User: The target, a DUF2867 domain-containing protein from the Sinorhizobium/Ensifer group, offers a largely hydrophobic site with charged side chains scattered among the nonpolar ones. How should a 72-residue minibinder cover that surface while accommodating the charges?

Target sequence: MPKGLARANEEFMRPRSVAARLPNAWLPGADWADCHELLFIGERVSALEAASRTLGSAPRWVRTLLGLRNRLTSPLGLKATAPAADSGLVGAFPIVRGGEHETVLGFDDRHLDFRIIVEVRDGPAESQVIGITTLVRRRNLFGYLYLAAVTPFHKAIVPALLAELNARR

Starting binder: SERYREMKETLREFIRFVGPDSPWGRILREMLRMVERLERSDESGDGDSEERRRQRAELYAAMMYFFPHMFQ

Co-folded model of the target and the binder:
Amino acid sequence: MPKGLARANEEFMRPRSVAARLPNAWLPGADWADCHELLFIGERVSALEAASRTLGSAPRWVRTLLGLRNRLTSPLGLKATAPAADSGLVGAFPIVRGGEHETVLGFDDRHLDFRIIVEVRDGPAESQVIGITTLVRRRNLFGYLYLAAVTPFHKAIVPALLAELNARR
Amino acid sequence: SERYREMKETLREFIRFVGPDSPWGRILREMLRMVERLERSDESGDGDSEERRRQRAELYAAMMYFFPHMFQ
């Protein structure tokens, strides 16, 4: 269903920063959040597919670190965050819950806890709205520094990854 | 652009902190080269290739994992 002016629809085809909703059950203690949404025009995708087509790549050294970390922490009896037996990865991000309409990625760390929520919902005229919500709970000063260092990358990259989904329409 | 400038400045500060020839310094310099390549690609208008999407996702993943593993 068209939403009126063609220019308004064209603006919705680019990613937008929107207000993130807190509290969020996926990270109830989150003290920082943002959200980017895209009006996606194309063959319908699940949230897991959208996550894979945006975040689904990791450099070799990250994959090596994840593999090595699991092997080295196993003899200590400390938590390996659920290696391959629990759930897979999207790129470098462990899947907390995979799903058709909502896929949640993330991990807990001693400095901050982190979630990326990829959601899909119906949009106008058979389109979909794809959202990426990022939630952070900072546990200490290093967690604040960590987020500050990541923020320019996050703000530059997440919208660009969403925009690429529409590039193939 | 301002987005690329902030990413490059952040990477340069970390390179200074860890040393450019350290193992983490080498990884950070590769990340900096990725940012520079993406910037050039955006300025020239060259290709909306799957490669640029992949590089962006890898750069984001790299930054997310570099920081906690650098300080352990």

Expert: It begins by laying helix 3 across the site, supported by helices 1 and 2. All structures and binding outcomes here are computed by a model, not measured.

User: What do the binder mutations R56L and M63A do?

Expert: The variant ranks higher and becomes the best design so far. On helix 3, L56 gives up arginine's salt bridge to target E164 but adds I157 to its contacts with A160 and L161, plausibly suiting that nonpolar patch. A63 keeps only target F153, which binder M31 and F67 now also reach. Neither mutation can be credited separately.

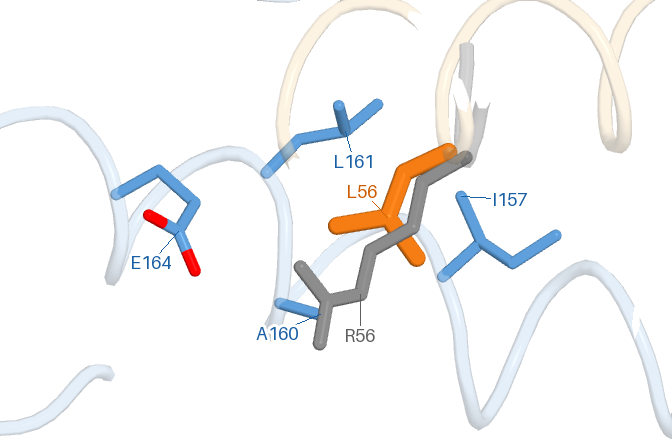
R56L beside target I157, A160, L161 and E164, with the old side chain gray, the new one orange and target residues blue. Only one of the repeated predictions is pictured each time, with dashes for its possible hydrogen bonds; the description keeps to bonds found in a majority of the models.

User: Building on that, what about T10S, R52K and R53H?

Expert: Binding becomes far less likely, by the model. On helix 1, S10 only grazes target F153, where threonine rested. K52 preserves the salt bridge to target E164, while H53 trades a hydrogen bond to the target's T54 backbone for one to R168. Binder A57 also leaves target L55, so looser packing may contribute.

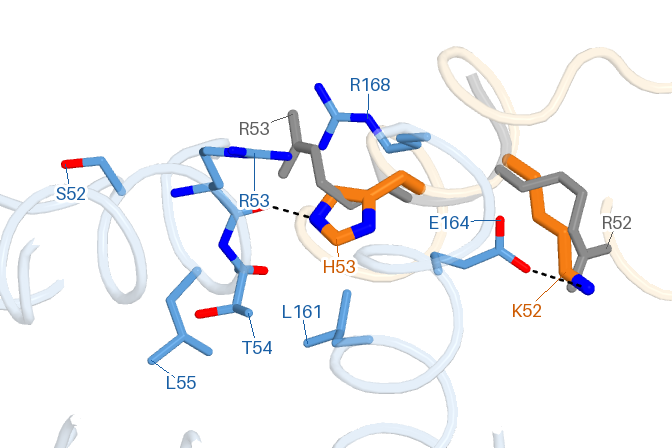
R53H and R52K near target R53, T54, L161, E164 and R168.

User: And S49G, E58D and A62P?

Expert: This variant ranks lower. G49 loses serine's hydrogen bonds to target E164, whereas D58 still bonds to target S57. P62 gains contact with target W61 and V62, but a proline within helix 3 may distort it, and binder A61 and Y65 both lose packing.

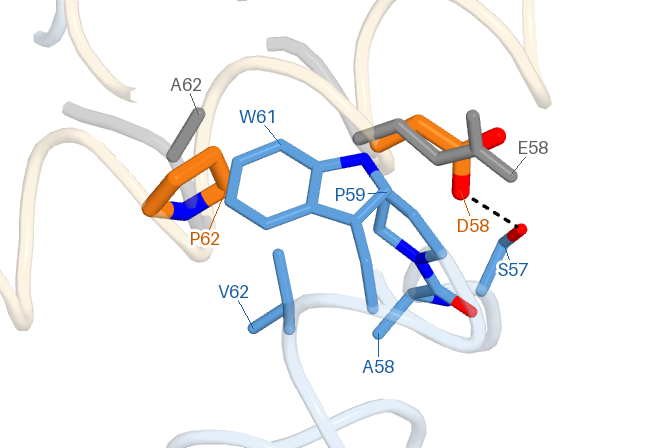
E58D and A62P with target S57, A58, P59, W61 and V62.

User: How do R3Y and A62L fare?

Expert: The ranking is about the same, so neither is kept. On helix 1, Y3 touches target K155 as well as A156, and L62 settles against target P59 and W61, which alanine only brushed. Added contact need not mean improvement.

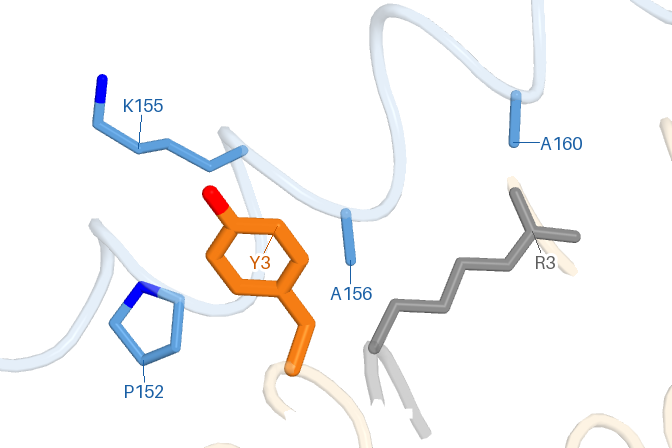
R3Y near target P152, K155, A156 and A160.

User: What about S49P, R54Q and F71L?

Expert: The model finds binding about as likely, and the best design so far stands. P49 drops the hydrogen bonds to target E164, suggesting they are dispensable. Q54 rests on target S57, and L71 keeps target L145 and Y146 but no longer reaches A149.

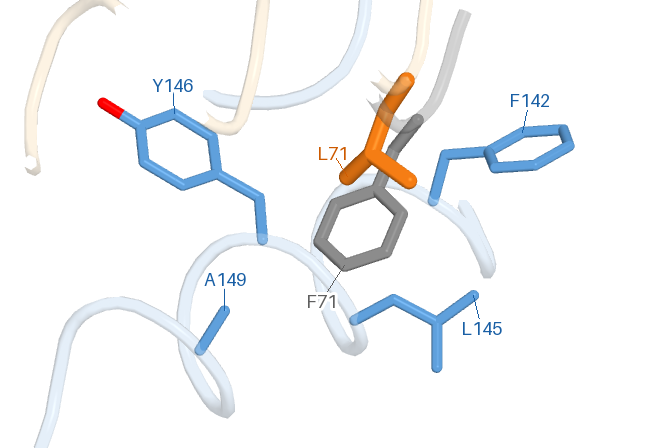
F71L beside target F142, L145, Y146 and A149.

User: What happens with R3L, E58R and Y60R?

Expert: It ranks far lower. The model cannot place this binder reliably, so new contacts are unknown. Previously, binder Y60 lay among target L55, F93, I157 and V158 and hydrogen-bonded to H154. Burying a charge there is probably costly, although the mutations facing target A156 and the S57 loop could also matter.

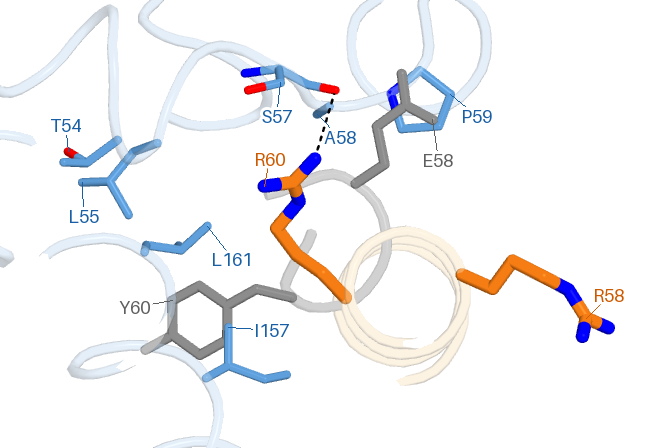
Y60R and E58R with target L55, S57, A58, P59 and I157.

User: And L11M, E58I and M64R?

Expert: By the model, this variant is far less likely to bind, and its position on the target is uncertain. Binder L11 had touched target F153, and binder E58 the S57 loop. M64 had nestled against target F93, F114 and V150, which offer little to stabilize arginine's charge, a plausible but unisolated cause.

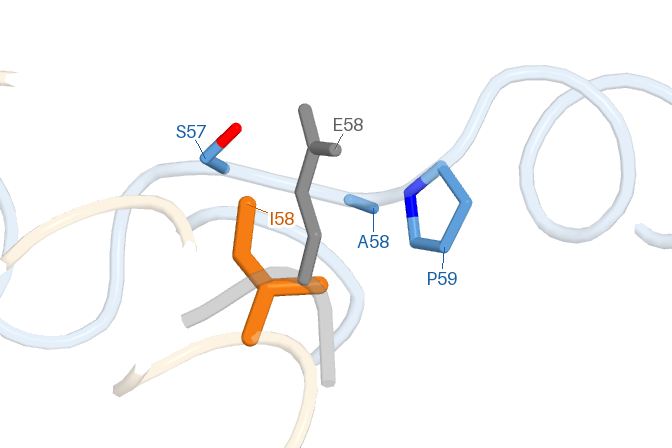
E58I near target S57, A58 and P59, with the variant overlaid on the earlier design's pose.

User: What do M7Y, E58M and P68V give?

Expert: A much lower rank. On helix 1, Y7 hydrogen-bonds to the target's A156 backbone but loses methionine's contacts with P152 and F153. M58 stays on the target loop without bonding to S57, and V68 touches target Y146 as proline did. Binder L59 also leaves target F153, so the rigid tyrosine may disturb packing there.

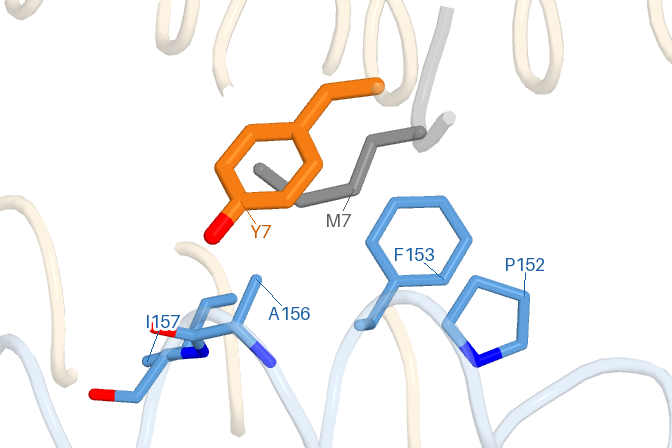
M7Y beside target P152, F153, A156 and I157.

User: How about L59H, A61W and Y65I?

Expert: Predicted binding is far less likely, with no dependable placement. Binder L59 had met target F153 and I157, A61 sat against target A58, and Y65 reached target V62, L66, A92 and F107. Histidine may be too polar for its spot, or tryptophan too large, but these helix 3 mutations cannot be disentangled.

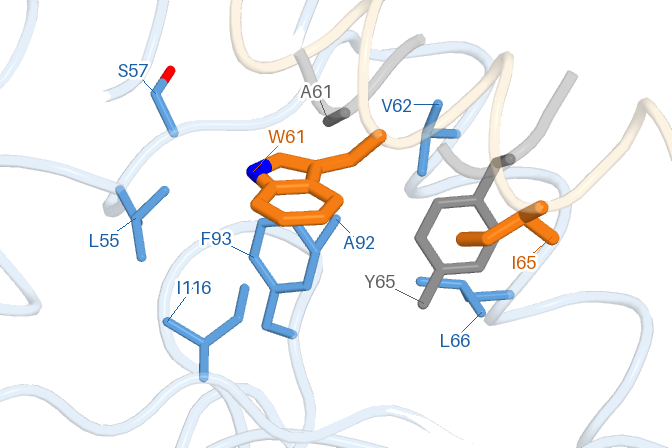
Y65I and A61W near target L55, V62, L66, A92 and F93, with the variant overlaid on the earlier design's pose.

User: What about R3Y, S49P and P68L?

Expert: This ranks higher, and all three join R56L and M63A in the best design so far. Near the end of helix 3, L68 extends beyond target Y146 to F107 and D109. Y3 adds target K155, P49 loses the bonds to target E164, and binder E50 gains a salt bridge to target R168. R3Y and S49P each appeared in variants that held level, which hints at leucine's longer reach without isolating it.

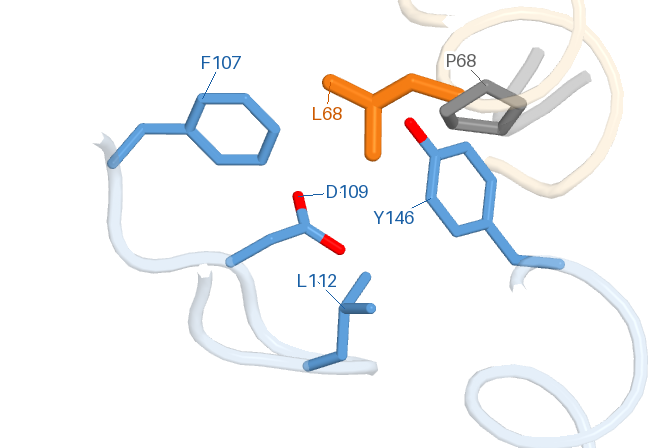
P68L with target F107, D109, L112 and Y146.

User: From there, what do M7Q and L56N do?

Expert: They leave the rank essentially unchanged and are not kept. Q7 loses target A156 and I157 but stays on P152 and F153, hydrogen-bonding to the P152 backbone. N56 retains target I157 and L161 while losing A160. Both positions seem to tolerate a neutral amide.

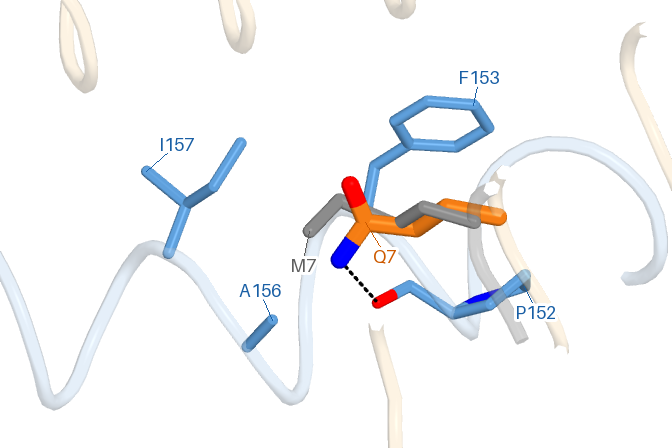
M7Q beside target P152, F153, A156 and I157.

User: And I27L, R53M and M64L?

Expert: Binding is about equally likely by the model, so nothing is carried forward. On helix 2, L27 still meets target W61. M53 loses a hydrogen bond to the backbone of the target's own R53, but touches E164 and L165 and removes a like charge near target R168, perhaps an even trade. L64 keeps target F93 and V150, though not F114.

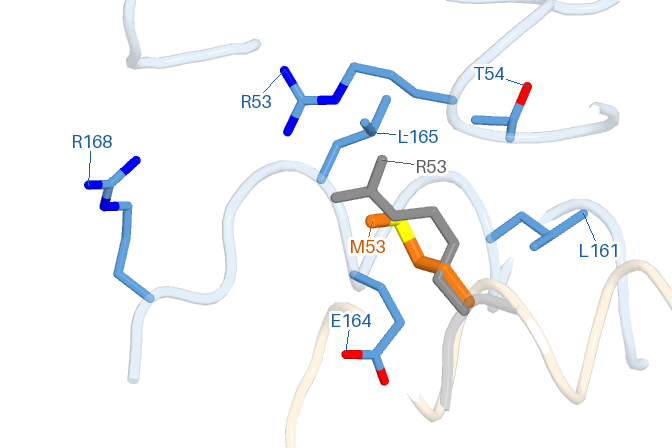
Binder R53M near target R53, E164, L165 and R168.

User: What comes of L11R and L56Y?

Expert: The pair ranks far lower. R11 still touches target F153, but brings a charge to a hydrophobic contact on helix 1. Y56 exchanges target I157 for E164, keeping A160 and L161. Either the charge or the bulky ring could be responsible.

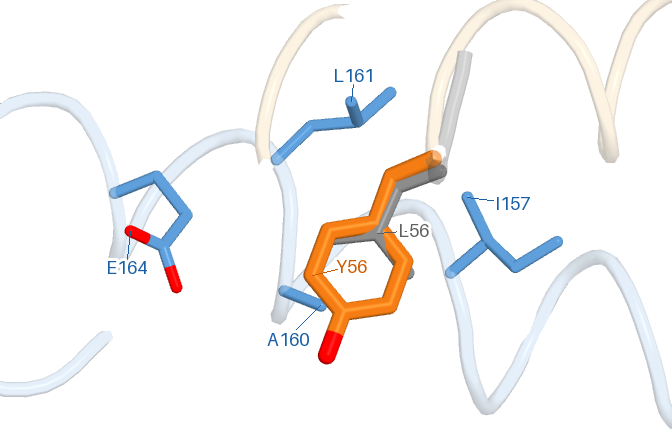
L56Y with target I157, A160, L161 and E164.

User: What about L11M, I27Y and F67L?

Expert: The model makes this variant much less likely to bind. Yet each new side chain keeps its target partners: F153 for M11, W61 for Y27, and Y146, A149 and V150 for L67. Binder Y65 slips off target F93, but the contacts do not explain so large a drop.

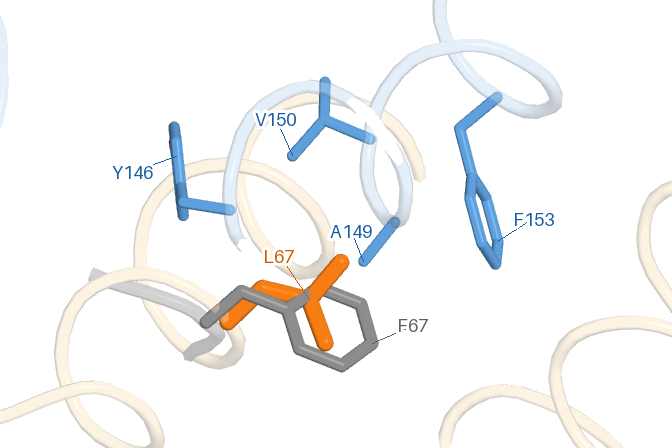
F67L beside target Y146, A149, V150 and F153.

User: How do R52Q, Y65H and F67V fare?

Expert: They rank lower. Q52 forfeits the salt bridge to target E164. H65 keeps the hydrogen bond to the target's A92 backbone and gains W61, but loses F93 and F107. V67 meets the same partners as phenylalanine with a smaller side chain. Lost charge pairing and thinner hydrophobic coverage are both possible reasons.

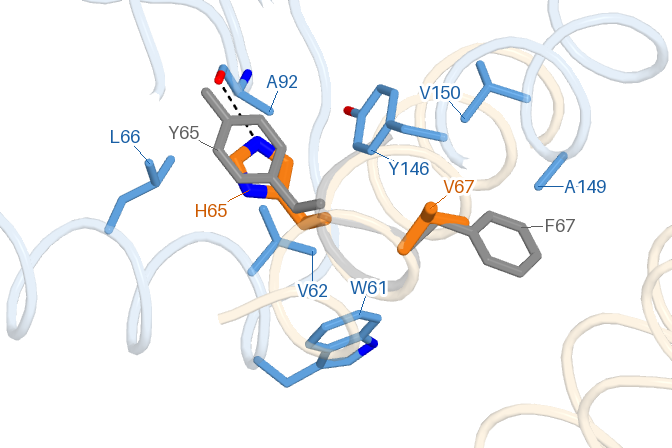
Y65H and F67V with target W61, V62, L66, A92, Y146, A149 and V150.

User: And I27K with Y65V?

Expert: The rank holds about level, leaving the best design so far in place. K27 still lies against target W61, presumably through its aliphatic stem. V65 touches target V62 and L65, giving up tyrosine's wider reach and its bond to the target's A92 backbone. Tyrosine therefore appears optional here.

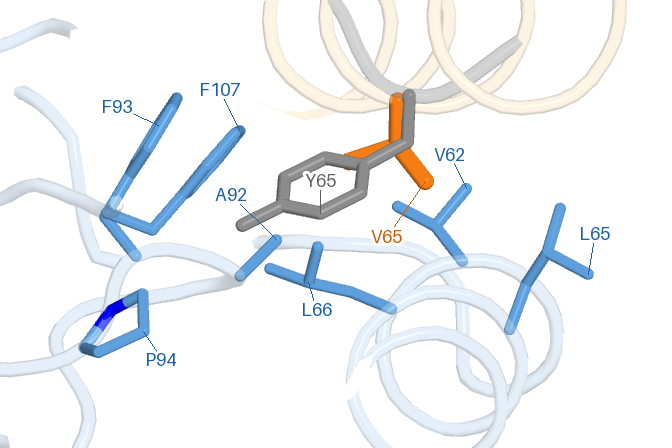
Binder Y65V near target V62, L65, L66, A92, F93 and F107.

User: Which design is best overall, and what does this target want?

Expert: The design carrying R3Y, S49P, R56L, M63A and P68L ranks far higher than the start, with a confidently predicted interface.

Its sequence is: SEYYREMKETLREFIRFVGPDSPWGRILREMLRMVERLERSDESGDGDPEERRRQLAELYAAAMYFFLHMFQ

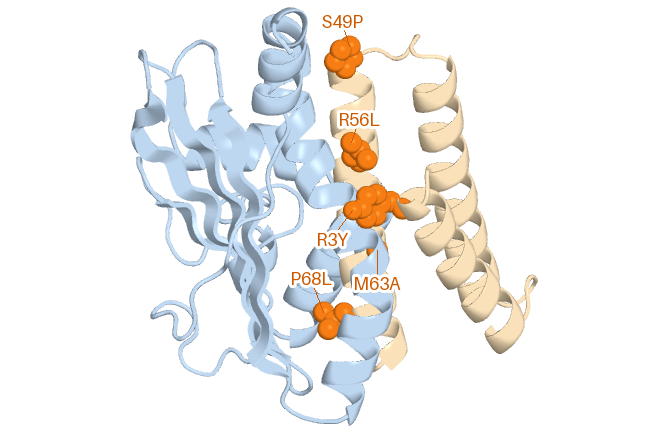
The whole final complex, with the target pale blue, the binder pale orange and side chains that differ from the start as orange spheres.

The predictions favor a largely hydrophobic face on helix 3, though every variant combines mutations, so individual preferences are inferred. Binder Y60 supplies an aromatic ring and a hydrogen bond to target H154, and methionine or leucine at 64 covers target F93 and V150. Leucine at 56, paired with alanine at 63, suits the target helix bearing F153 and I157. Binder L11 and L59 also cover that helix, while F67 and L68 meet target Y146. Among polar residues, the favored design pairs binder R52 with target E164 and binder E50 with target R168, and keeps E58 against the target's S57 loop.

Binder positions 7 and 56 appear to accept amides, 27 leucine or lysine, and 65 valine. The predictions caution against arginine at 11, 60 or 64, proline at 62, and large rings at 7, 56 or 61. Every variant replacing binder L11, E58 or F67 ranks lower, so they also favor leaving those in place.